# Designing a nanobody against 5-formyltetrahydrofolate cyclo-ligase

The target is 5-formyltetrahydrofolate cyclo-ligase from Bacteroidota.

Target sequence: MLKSEARKLYRQKRAAITPREQRIWDDLLLIQFQQLSLPPVRSVFSYAAIENRKEISPDAIIGYLEFSNPGLKIAYPVYDHSIAAMKAVWVNDATFFVVNPQGISEPENGIPAAPGELDIILVPLLCFDKAGYRVGYGKGVYDKFLKNVRPDALKIGLSYFEAVANIEDTNEFDVSLNYCITPHRIYEF

Starting nanobody, numbered sequentially rather than by an antibody scheme: DVQLVESGGGSVQAGGSLRLSCAASGKTISNYVMGWFRQAPGKEREGVAAGDGATGFTYYADSVKGRFTVSLDNAENTVYLQMNSLKPEDTALYYCAAKESRYSSGYRPGSRWYWGQGTQVTVSS

A model of the two together, with the target as the first chain:
């Protein structure tokens, strides 16, 4: 399957999800994520789910990680137009979030997080293949960012749908996941 | 601020059961993740079980799955931990804790846990 074909198909499949299905699948995703055997986690790079695209909210997963790791530090992405790249910023209870022109909620004020400080990266996706490659919205922003994280940082995707067999047009700049969680199983790559 | 008062700790033989209670005041638990944590001597504090009052989501440590059950009673503003099939390694000081739910309207990322004073559980072999 080509990336362009996958984007078209999985946007359609995502748009067809009912609120009831989404609630059930969110519960199952949390149950599956809790089965994952993780080393001690000091930090997570999350994302703000885009509601009108029916992106999986990572909030239940973050809640579980906060329970499992009481001192967990949380970072969120900010797109920096001056360098045309995504960066990570630490957030806390004093941080304000604002919606950018793309409809993504971003922290307005936060302390820069070096990519080397991140233990887990939650990566948004439309679909993924059995080799751990994902299809996103076609901007390559996460692939560029992920090249700067620690080699032992865990890159974890969340998906309502099972893996496709193969993404045919992957290239040398695509970064694979370590895990992808679905309502029914954990994929390890 | 939320105030938390634990009760129900004590001594029991291995294989036995105990039920811990944590009465919350000042805030309704429906806006909080209500959790149980424990700390044995010389060890770090660890999460045991928690329930999100806003969503009903529950979290469990692997070491207690199938043996411990967390439940929330909104009418009593109280969270419980039912501990069955207790083992000597469950011996610890157990803390009730509350953290604003990520699903509450007042949630702020990076908000902290509020802690009770703890109740001792001792499991003898």
């Amino acid at each position: 399957m080509l990336k362009s074909e996958a984007r078209k198909l999985y946007r359609q499949k995502r748009a067809a999800i009912t609120p009831r299905e989404q609630r059930i699948w969110d519960d199952l995703l949390l149950i599956q994520f809790q089965q994952l055997s993780l080393p001690p986690v000091r930090s997570v790079f999350s994302y703000a789910a885009i509601e009108n695209r029916k992106e999986i909210s990572p909030d239940a997963i973050i809640g579980y990680l906060e329970f499992s790791n009481p001192g967990l530090k949380i970072a969120y992405p900010v797109y920096d137009h001056s360098i045309a790249a995504m960066k990570a910023v630490w957030v806390n209870d004093a941080t304000f979030f604002v919606v950018n022109p793309q409809g993504i909620s971003e922290p307005e004020n936060g302390i820069p997080a070096a990519p080397g400080e991140l233990d887990i990266i939650l990566v948004p996706l439309l679909c993924f293949d059995k080799a751990g490659y994902r299809v996103g919205y076609g901007k390559g922003v996460y692939d560029k960012f992920l090249k700067n994280v620690r080699p032992d940082a865990l890159k974890i995707g969340l998906s309502y749908f099972e893996a496709v067999a193969n993404i045919e047009d992957t290239n040398e700049f695509d970064v694979s996941l370590n895990y992808c969680i679905t309502p029914h199983r954990i994929y390890e790559f | 601020d939320v105030q938390l008062v634990e009760s129900g700790g004590g001594s029991v033989q291995a294989g036995g059961s105990l039920r811990l209670s944590c009465a919350a005041s000042g805030k309704t638990i429906s806006n909080y993740v209500m959790g149980w944590f424990r700390q044995a001597p010389g060890k770090e504090r660890e999460g045991v079980a928690a329930g999100d009052g806003a969503t009903g989501f529950t979290y469990y440590a692997d070491s207690v799955k199938g043996r411990f059950t967390v439940s929330l009673d909104n009418a009593e503003n109280t969270v419980y931990l039912q501990m069955n099939s207790l083992k000597p390694e469950d011996t610890a000081l157990y803390y009730c804790a509350a953290k604003e739910s990520r699903y509450s309207s007042g949630y702020r990322p990076g908000s902290r846990w509020y802690w009770g004073q703890g109740t001792q559980v001792t499991v003898s072999s």

Every structure here, and every gain, loss or tie, is computed rather than measured.

1. How would leucine in place of the nanobody's Ala54, a CDR2 residue with no steady target contact, change the interaction? It likely wouldn't, according to the prediction. Leucine finds no lasting partner either, and the starting nanobody remains the working design.

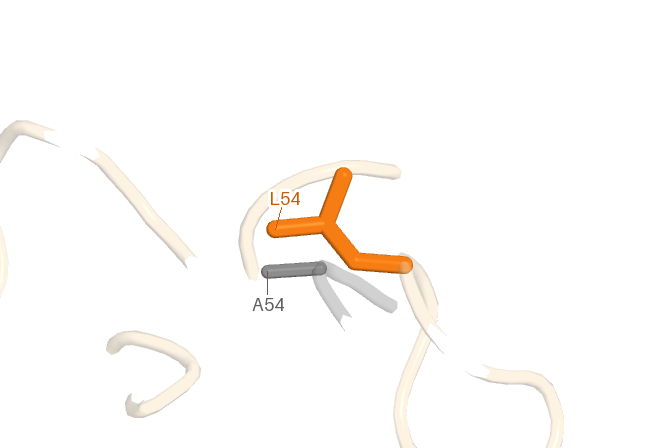
Leucine in place of Ala54, old side chain gray and new orange, with no target residue (blue in other close-ups) near enough to draw. Here and below, any dashes link polar atoms that lie close in one sampled model; the text counts only contacts that most of the models share.

2. In CDR3, Tyr107 has no stable contact with the target. Is tryptophan in its place positive, negative or null for predicted affinity? Null, most likely. The larger ring also fails to engage, so tyrosine stays.

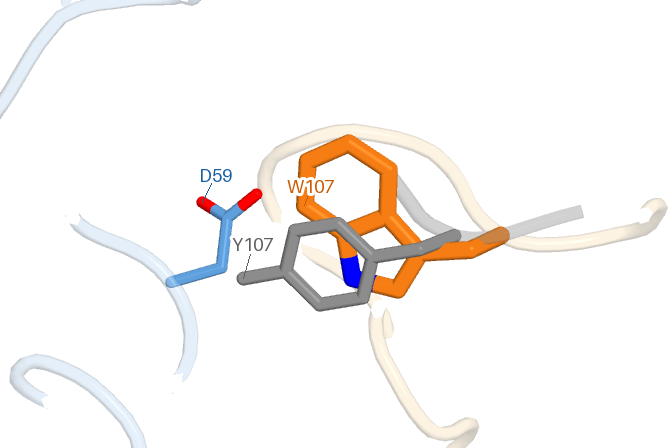
Tryptophan in place of Tyr107 near target Asp59, with the old binder overlaid on the new pose.

3. Any binding penalty from phenylalanine in place of Ile29, a CDR1 residue without a regular target partner? None; it's a predicted bonus, and Phe29 joins the working design. The ring makes no steady contact itself, but the nanobody's Arg108 now rests against target Phe96. The effect may be indirect, perhaps through how the loops sit.

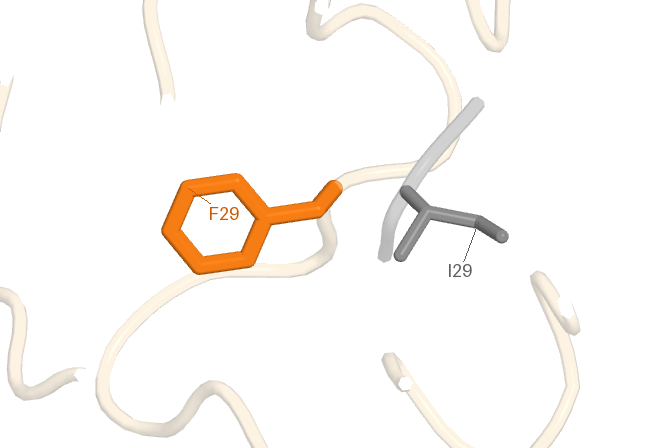
Phenylalanine in place of Ile29, with no target residue close enough to show.

4. Lys99 in CDR3 lies against target Glu66 and forms a salt bridge with it. What is the verdict on leucine in its place? Highly detrimental, by the prediction. No reliable bound arrangement emerges, plausibly because an uncharged side chain cannot pair with the glutamate.

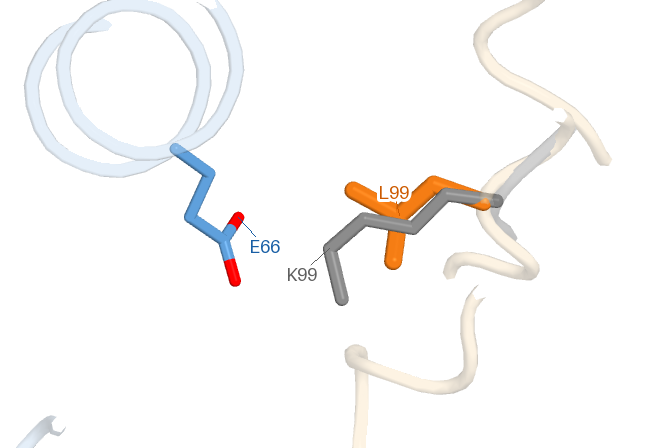
Leucine in place of Lys99 by target Glu66, with the variant overlaid on the earlier pose.

5. Tyr59 in CDR2 nestles among target Leu30, Gly63, Tyr64 and Phe67. Does leucine in its place compromise binding relative to the working design? Yes, the predicted loss is severe, and the placement of the nanobody becomes uncertain. Leucine is hydrophobic, but probably cannot cover this helical surface as a broad ring does.

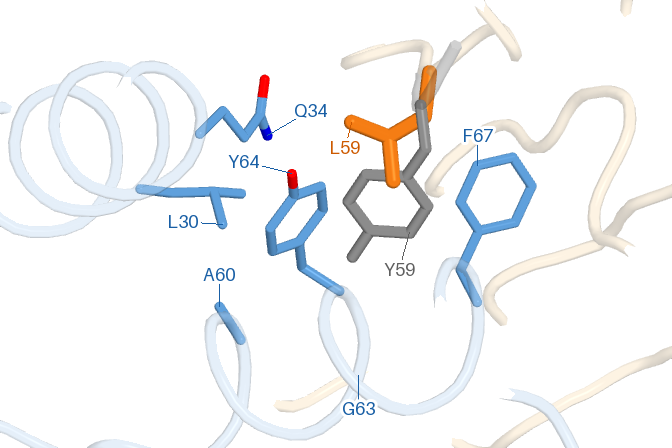
Leucine in place of Tyr59 among target Leu30, Gly63, Tyr64 and Phe67.

6. How would glycine in place of Lys99, the salt-bridge partner of target Glu66, change the interaction? It is expected to weaken it greatly. The design has no convincing docked position, probably because glycine removes both the charge and the chain that lies along the glutamate.

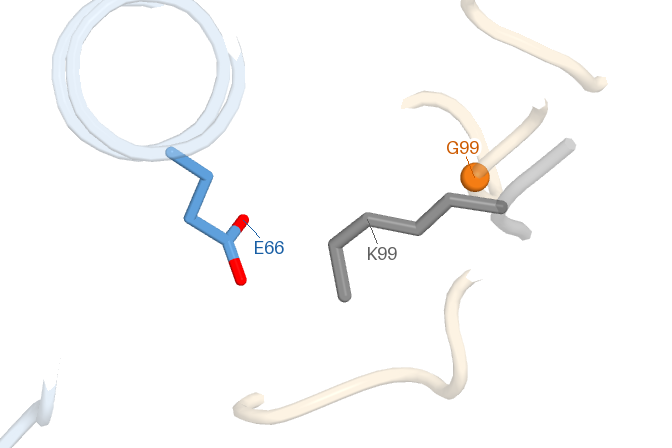
Glycine in place of Lys99 beside target Glu66.

7. Pro109 in CDR3 leans on target Tyr76 and Phe97. Does glycine in its place rate as positive, negative or null? Positive for predicted affinity, so Gly109 is carried forward. It only grazes target Val91, Asn92, Asp93 and Phe97, so its contacts don't explain the gain. Removing proline's rigid ring may let the loop settle more comfortably.

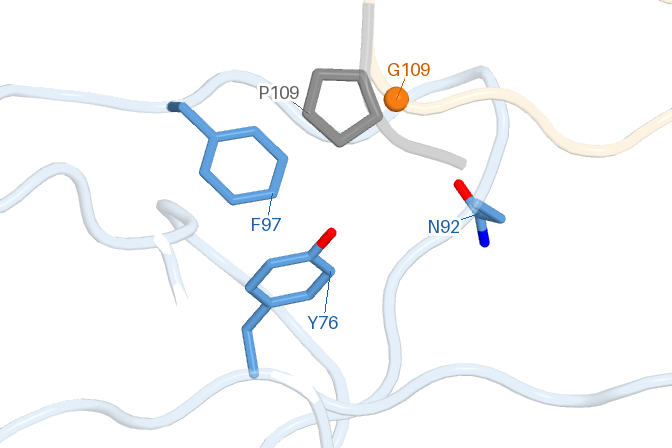
Glycine in place of Pro109 near target Tyr76, Asn92 and Phe97.

8. Any penalty from leucine in place of that lightly touching Gly109? Yes, predicted binding falls. Leucine merely brushes target Asp93. The nanobody's Tyr107 picks up target Phe97 and Ser105, but its Arg102 loses a salt bridge to target Asp59 and a hydrogen bond to target Tyr76, and its Tyr103 leaves Asp59. With glycine ahead of both proline and leucine, this position seems to favor smallness or flexibility.

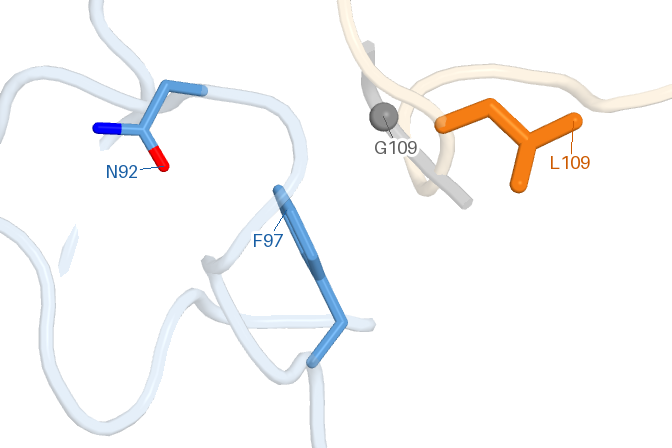
Leucine in place of Gly109 near target Asn92 and Phe97.

9. What is the verdict on tryptophan in place of Lys99, which pairs with target Glu66? Detrimental to modelled binding, though less so than leucine or glycine. The ring lies against target Glu66 and Phe67, but the salt bridge is gone, as are the links from the nanobody's Arg102 to target Asp59 and Tyr76. Extra packing appears to compensate only partly for the charge.

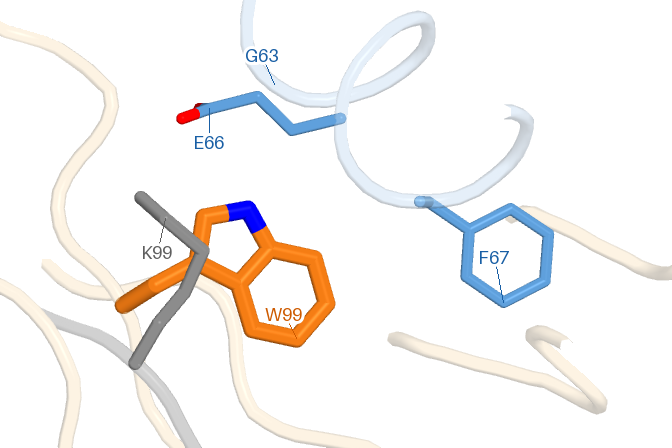
Tryptophan in place of Lys99 with target Gly63, Glu66 and Phe67.

10. Trp113 in CDR3 skims target Glu66, Phe67 and Pro70. Does tyrosine in its place compromise binding? Yes, it is predicted to. Tyrosine makes a hydrogen bond to the backbone of target Glu66, yet the design falls behind. The contacts give no clear reason, though the larger ring may shield this partly nonpolar patch better.

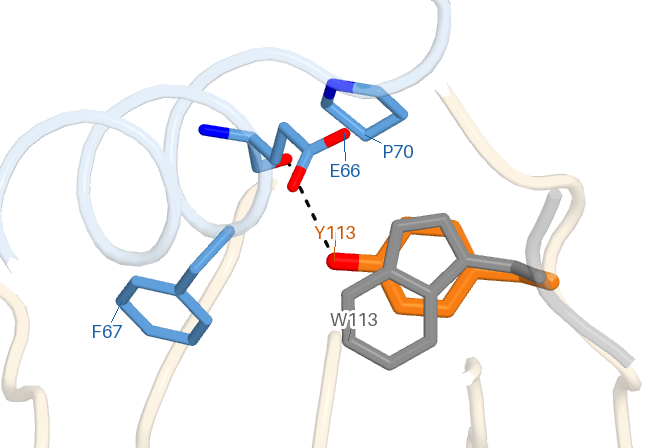
Tyrosine in place of Trp113 with target Glu66, Phe67 and Pro70.

11. How would leucine in place of Arg112, which forms a salt bridge from CDR3 to target Asp93, change the interaction? Computed binding is about the same, so arginine stays. Leucine has no steady partner, but the nanobody's Tyr107 now meets target Asp93, and its Arg108 meets target Tyr76 and Phe97. Either these contacts offset the loss or the bridge is worth little.

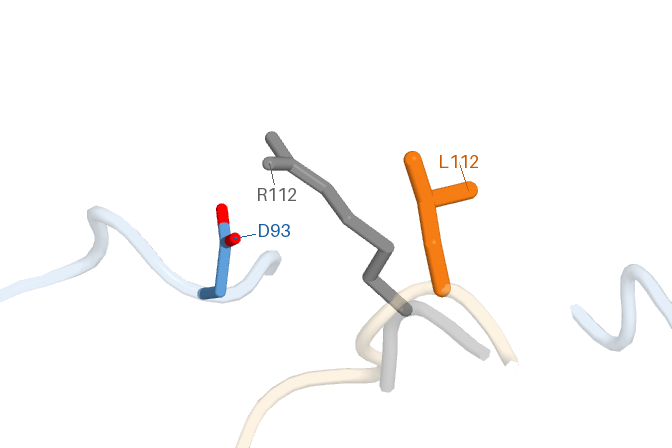
Leucine in place of Arg112 beside target Asp93.

12. Is serine in place of Tyr59, the ring against target Leu30, Gly63, Tyr64 and Phe67, positive, negative or null? Strongly negative for predicted affinity, with no trustworthy model of the complex. Serine offers a hydroxyl without the ring, which suggests that a hydroxyl alone is not enough.

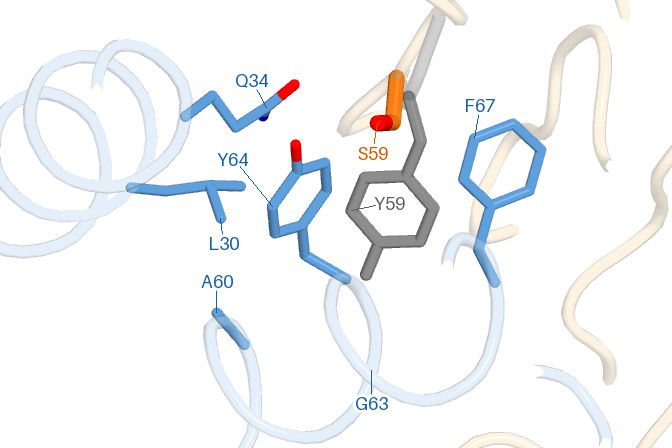
Serine in place of Tyr59, overlaid on the earlier pose, with target Leu30, Gly63, Tyr64 and Phe67.

13. Ser111 in CDR3 only just reaches target Glu66, Leu72 and Asp93. Any penalty from phenylalanine in its place? None; predicted binding improves, and Phe111 enters the working design. It settles against target Ile74, Val91, Asn92 and Asp93, with a backbone hydrogen bond to Asp93. The nanobody's Tyr107 gains target Ala48 and Tyr76, and its Arg102 gains target Gly63. Filling this partly hydrophobic site apparently outweighs the loss of Arg102's polar links to target Asp59 and Tyr76.

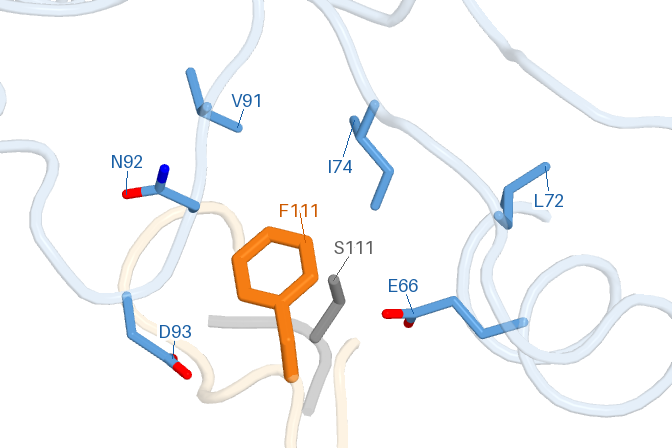
Phenylalanine in place of Ser111 among target Ile74, Val91, Asn92 and Asp93.

14. What is the verdict on glutamine in place of Arg108, a CDR3 residue with no steady contact in the working design? Detrimental, as computed. Glutamine hydrogen-bonds to the backbone of target Phe97, and other bonds form to target Ala60. However, the nanobody's Thr58 and Tyr60 lose their backbone bonds to target Gln34, and its Phe57 leaves target Asp26. The binder may shift at the expense of its CDR2 side.

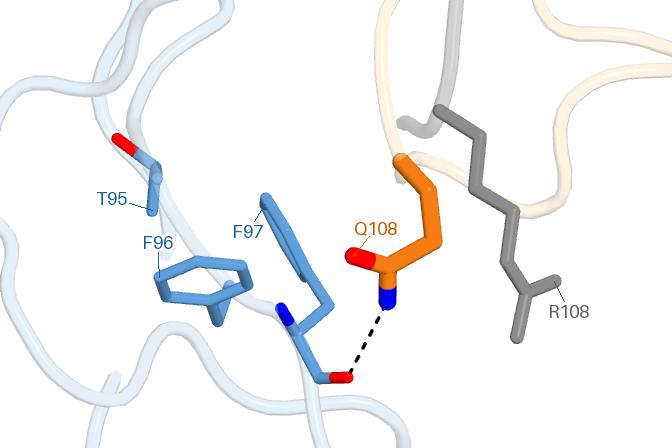
Glutamine in place of Arg108 near target Thr95, Phe96 and Phe97.

15. Arg102 in CDR3 now lies along target Asp59, Ile62 and Gly63 and forms a salt bridge with target Glu66. Does alanine in its place compromise binding? Yes, heavily, in the prediction. No dependable binding mode remains, presumably because a methyl group supplies neither the reach nor the charge for this acidic stretch.

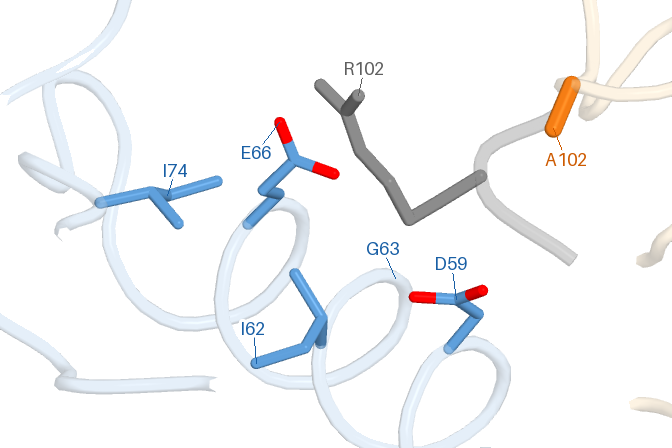
Alanine in place of Arg102, overlaid on the earlier pose, with target Asp59, Ile62, Gly63 and Glu66.

16. How would aspartate in place of Tyr59, still seated on target Leu30, Gly63, Tyr64 and Phe67, change the interaction? It is predicted to weaken it sharply, leaving the complex poorly defined. As with leucine and serine, the missing ring is the likely cause, and a charge on this nonpolar patch may add to the cost.

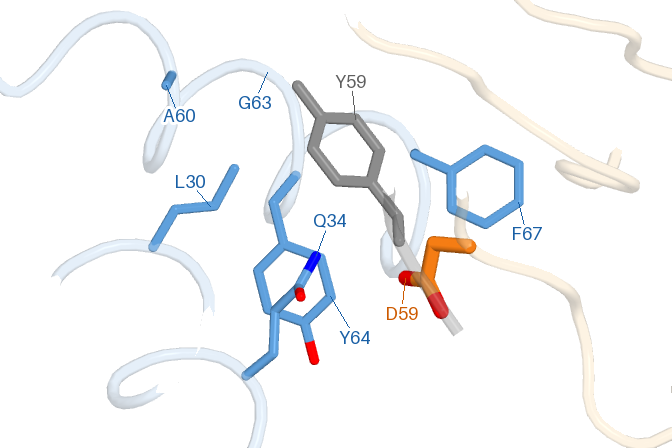
Aspartate in place of Tyr59 among target Leu30, Gly63, Tyr64 and Phe67.

17. Thr55 in CDR2 hydrogen-bonds through its backbone to target Arg23. Is glutamate in its place positive, negative or null? Very negative for computed affinity, and the nanobody cannot be placed with confidence. An acid near arginine looks attractive, so the old contact doesn't explain this. Repulsion from nearby target Asp27 or a changed loop shape could be responsible.

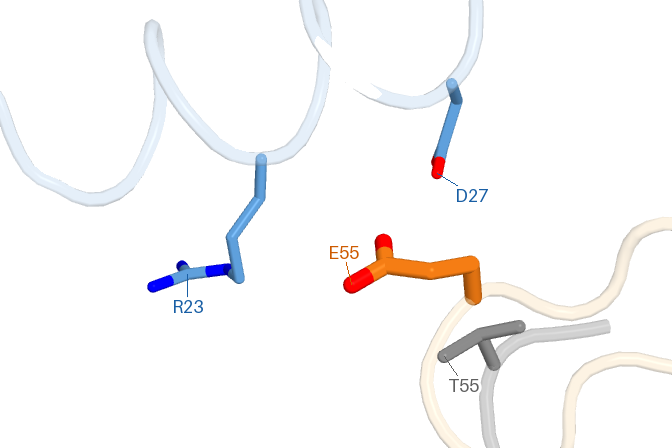
Glutamate in place of Thr55 near target Arg23 and Asp27.

18. Tyr107 now sits against target Ala48, Tyr76, Phe97 and Ser105, with a hydrogen bond to Ser105. Any penalty from serine in its place? Yes, a large predicted one. Serine keeps only target Tyr76 and Phe97, while the nanobody's Phe57 loses target Asp26 and its Thr58 and Tyr60 lose target Gln34. The ring seems to have become an anchor, a role it lacks in the earlier setting where tryptophan is neutral.

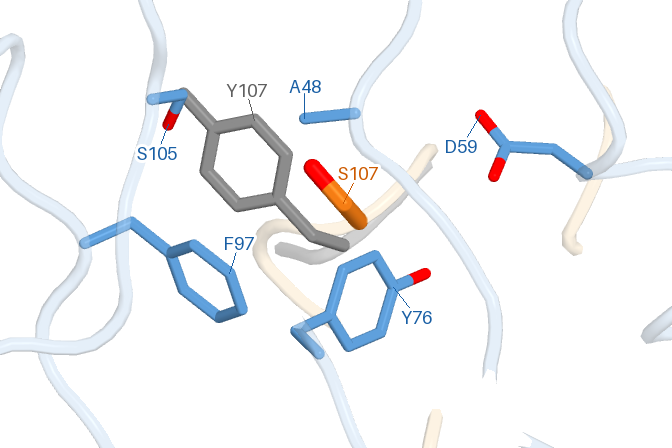
Serine in place of Tyr107 among target Ala48, Tyr76, Phe97 and Ser105.

The best overall is design 13, which carries phenylalanine in place of Ile29, glycine in place of Pro109 and phenylalanine in place of Ser111. It is predicted to bind far better than the starting nanobody, with a confidently modelled interface.

Final sequence: DVQLVESGGGSVQAGGSLRLSCAASGKTFSNYVMGWFRQAPGKEREGVAAGDGATGFTYYADSVKGRFTVSLDNAENTVYLQMNSLKPEDTALYYCAAKESRYSSGYRGGFRWYWGQGTQVTVSS

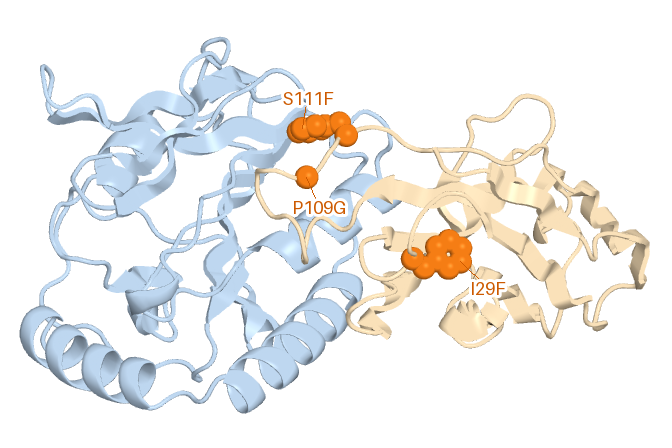
The whole final complex, with the target pale blue, the nanobody pale orange and the side chains that differ from the start as orange spheres.

What does this target want from a binder? The predictions favor aromatic side chains at three nanobody positions: Tyr59 on the helical patch around target Leu30 and Phe67, Tyr107 against target Tyr76 and Phe97, and Phe111 beside target Ile74 and Val91. They also favor long, positively charged residues at nanobody positions 99 and 102, both facing target Glu66. In support, they prefer glycine at 109, tryptophan over tyrosine at 113 and phenylalanine at 29, although that last residue makes no steady contact.

The predictions argue against removing the rings at nanobody positions 59 and 107, neutralizing 99 or 102, adding bulk at 109, or putting glutamate at 55 or glutamine at 108. A new hydrogen bond is not enough to justify a replacement. Both designs that give up the backbone bonds from nanobody Thr58 and Tyr60 to target Gln34 are predicted to bind less well, so a change in CDR3 is best judged by what happens across the whole interface.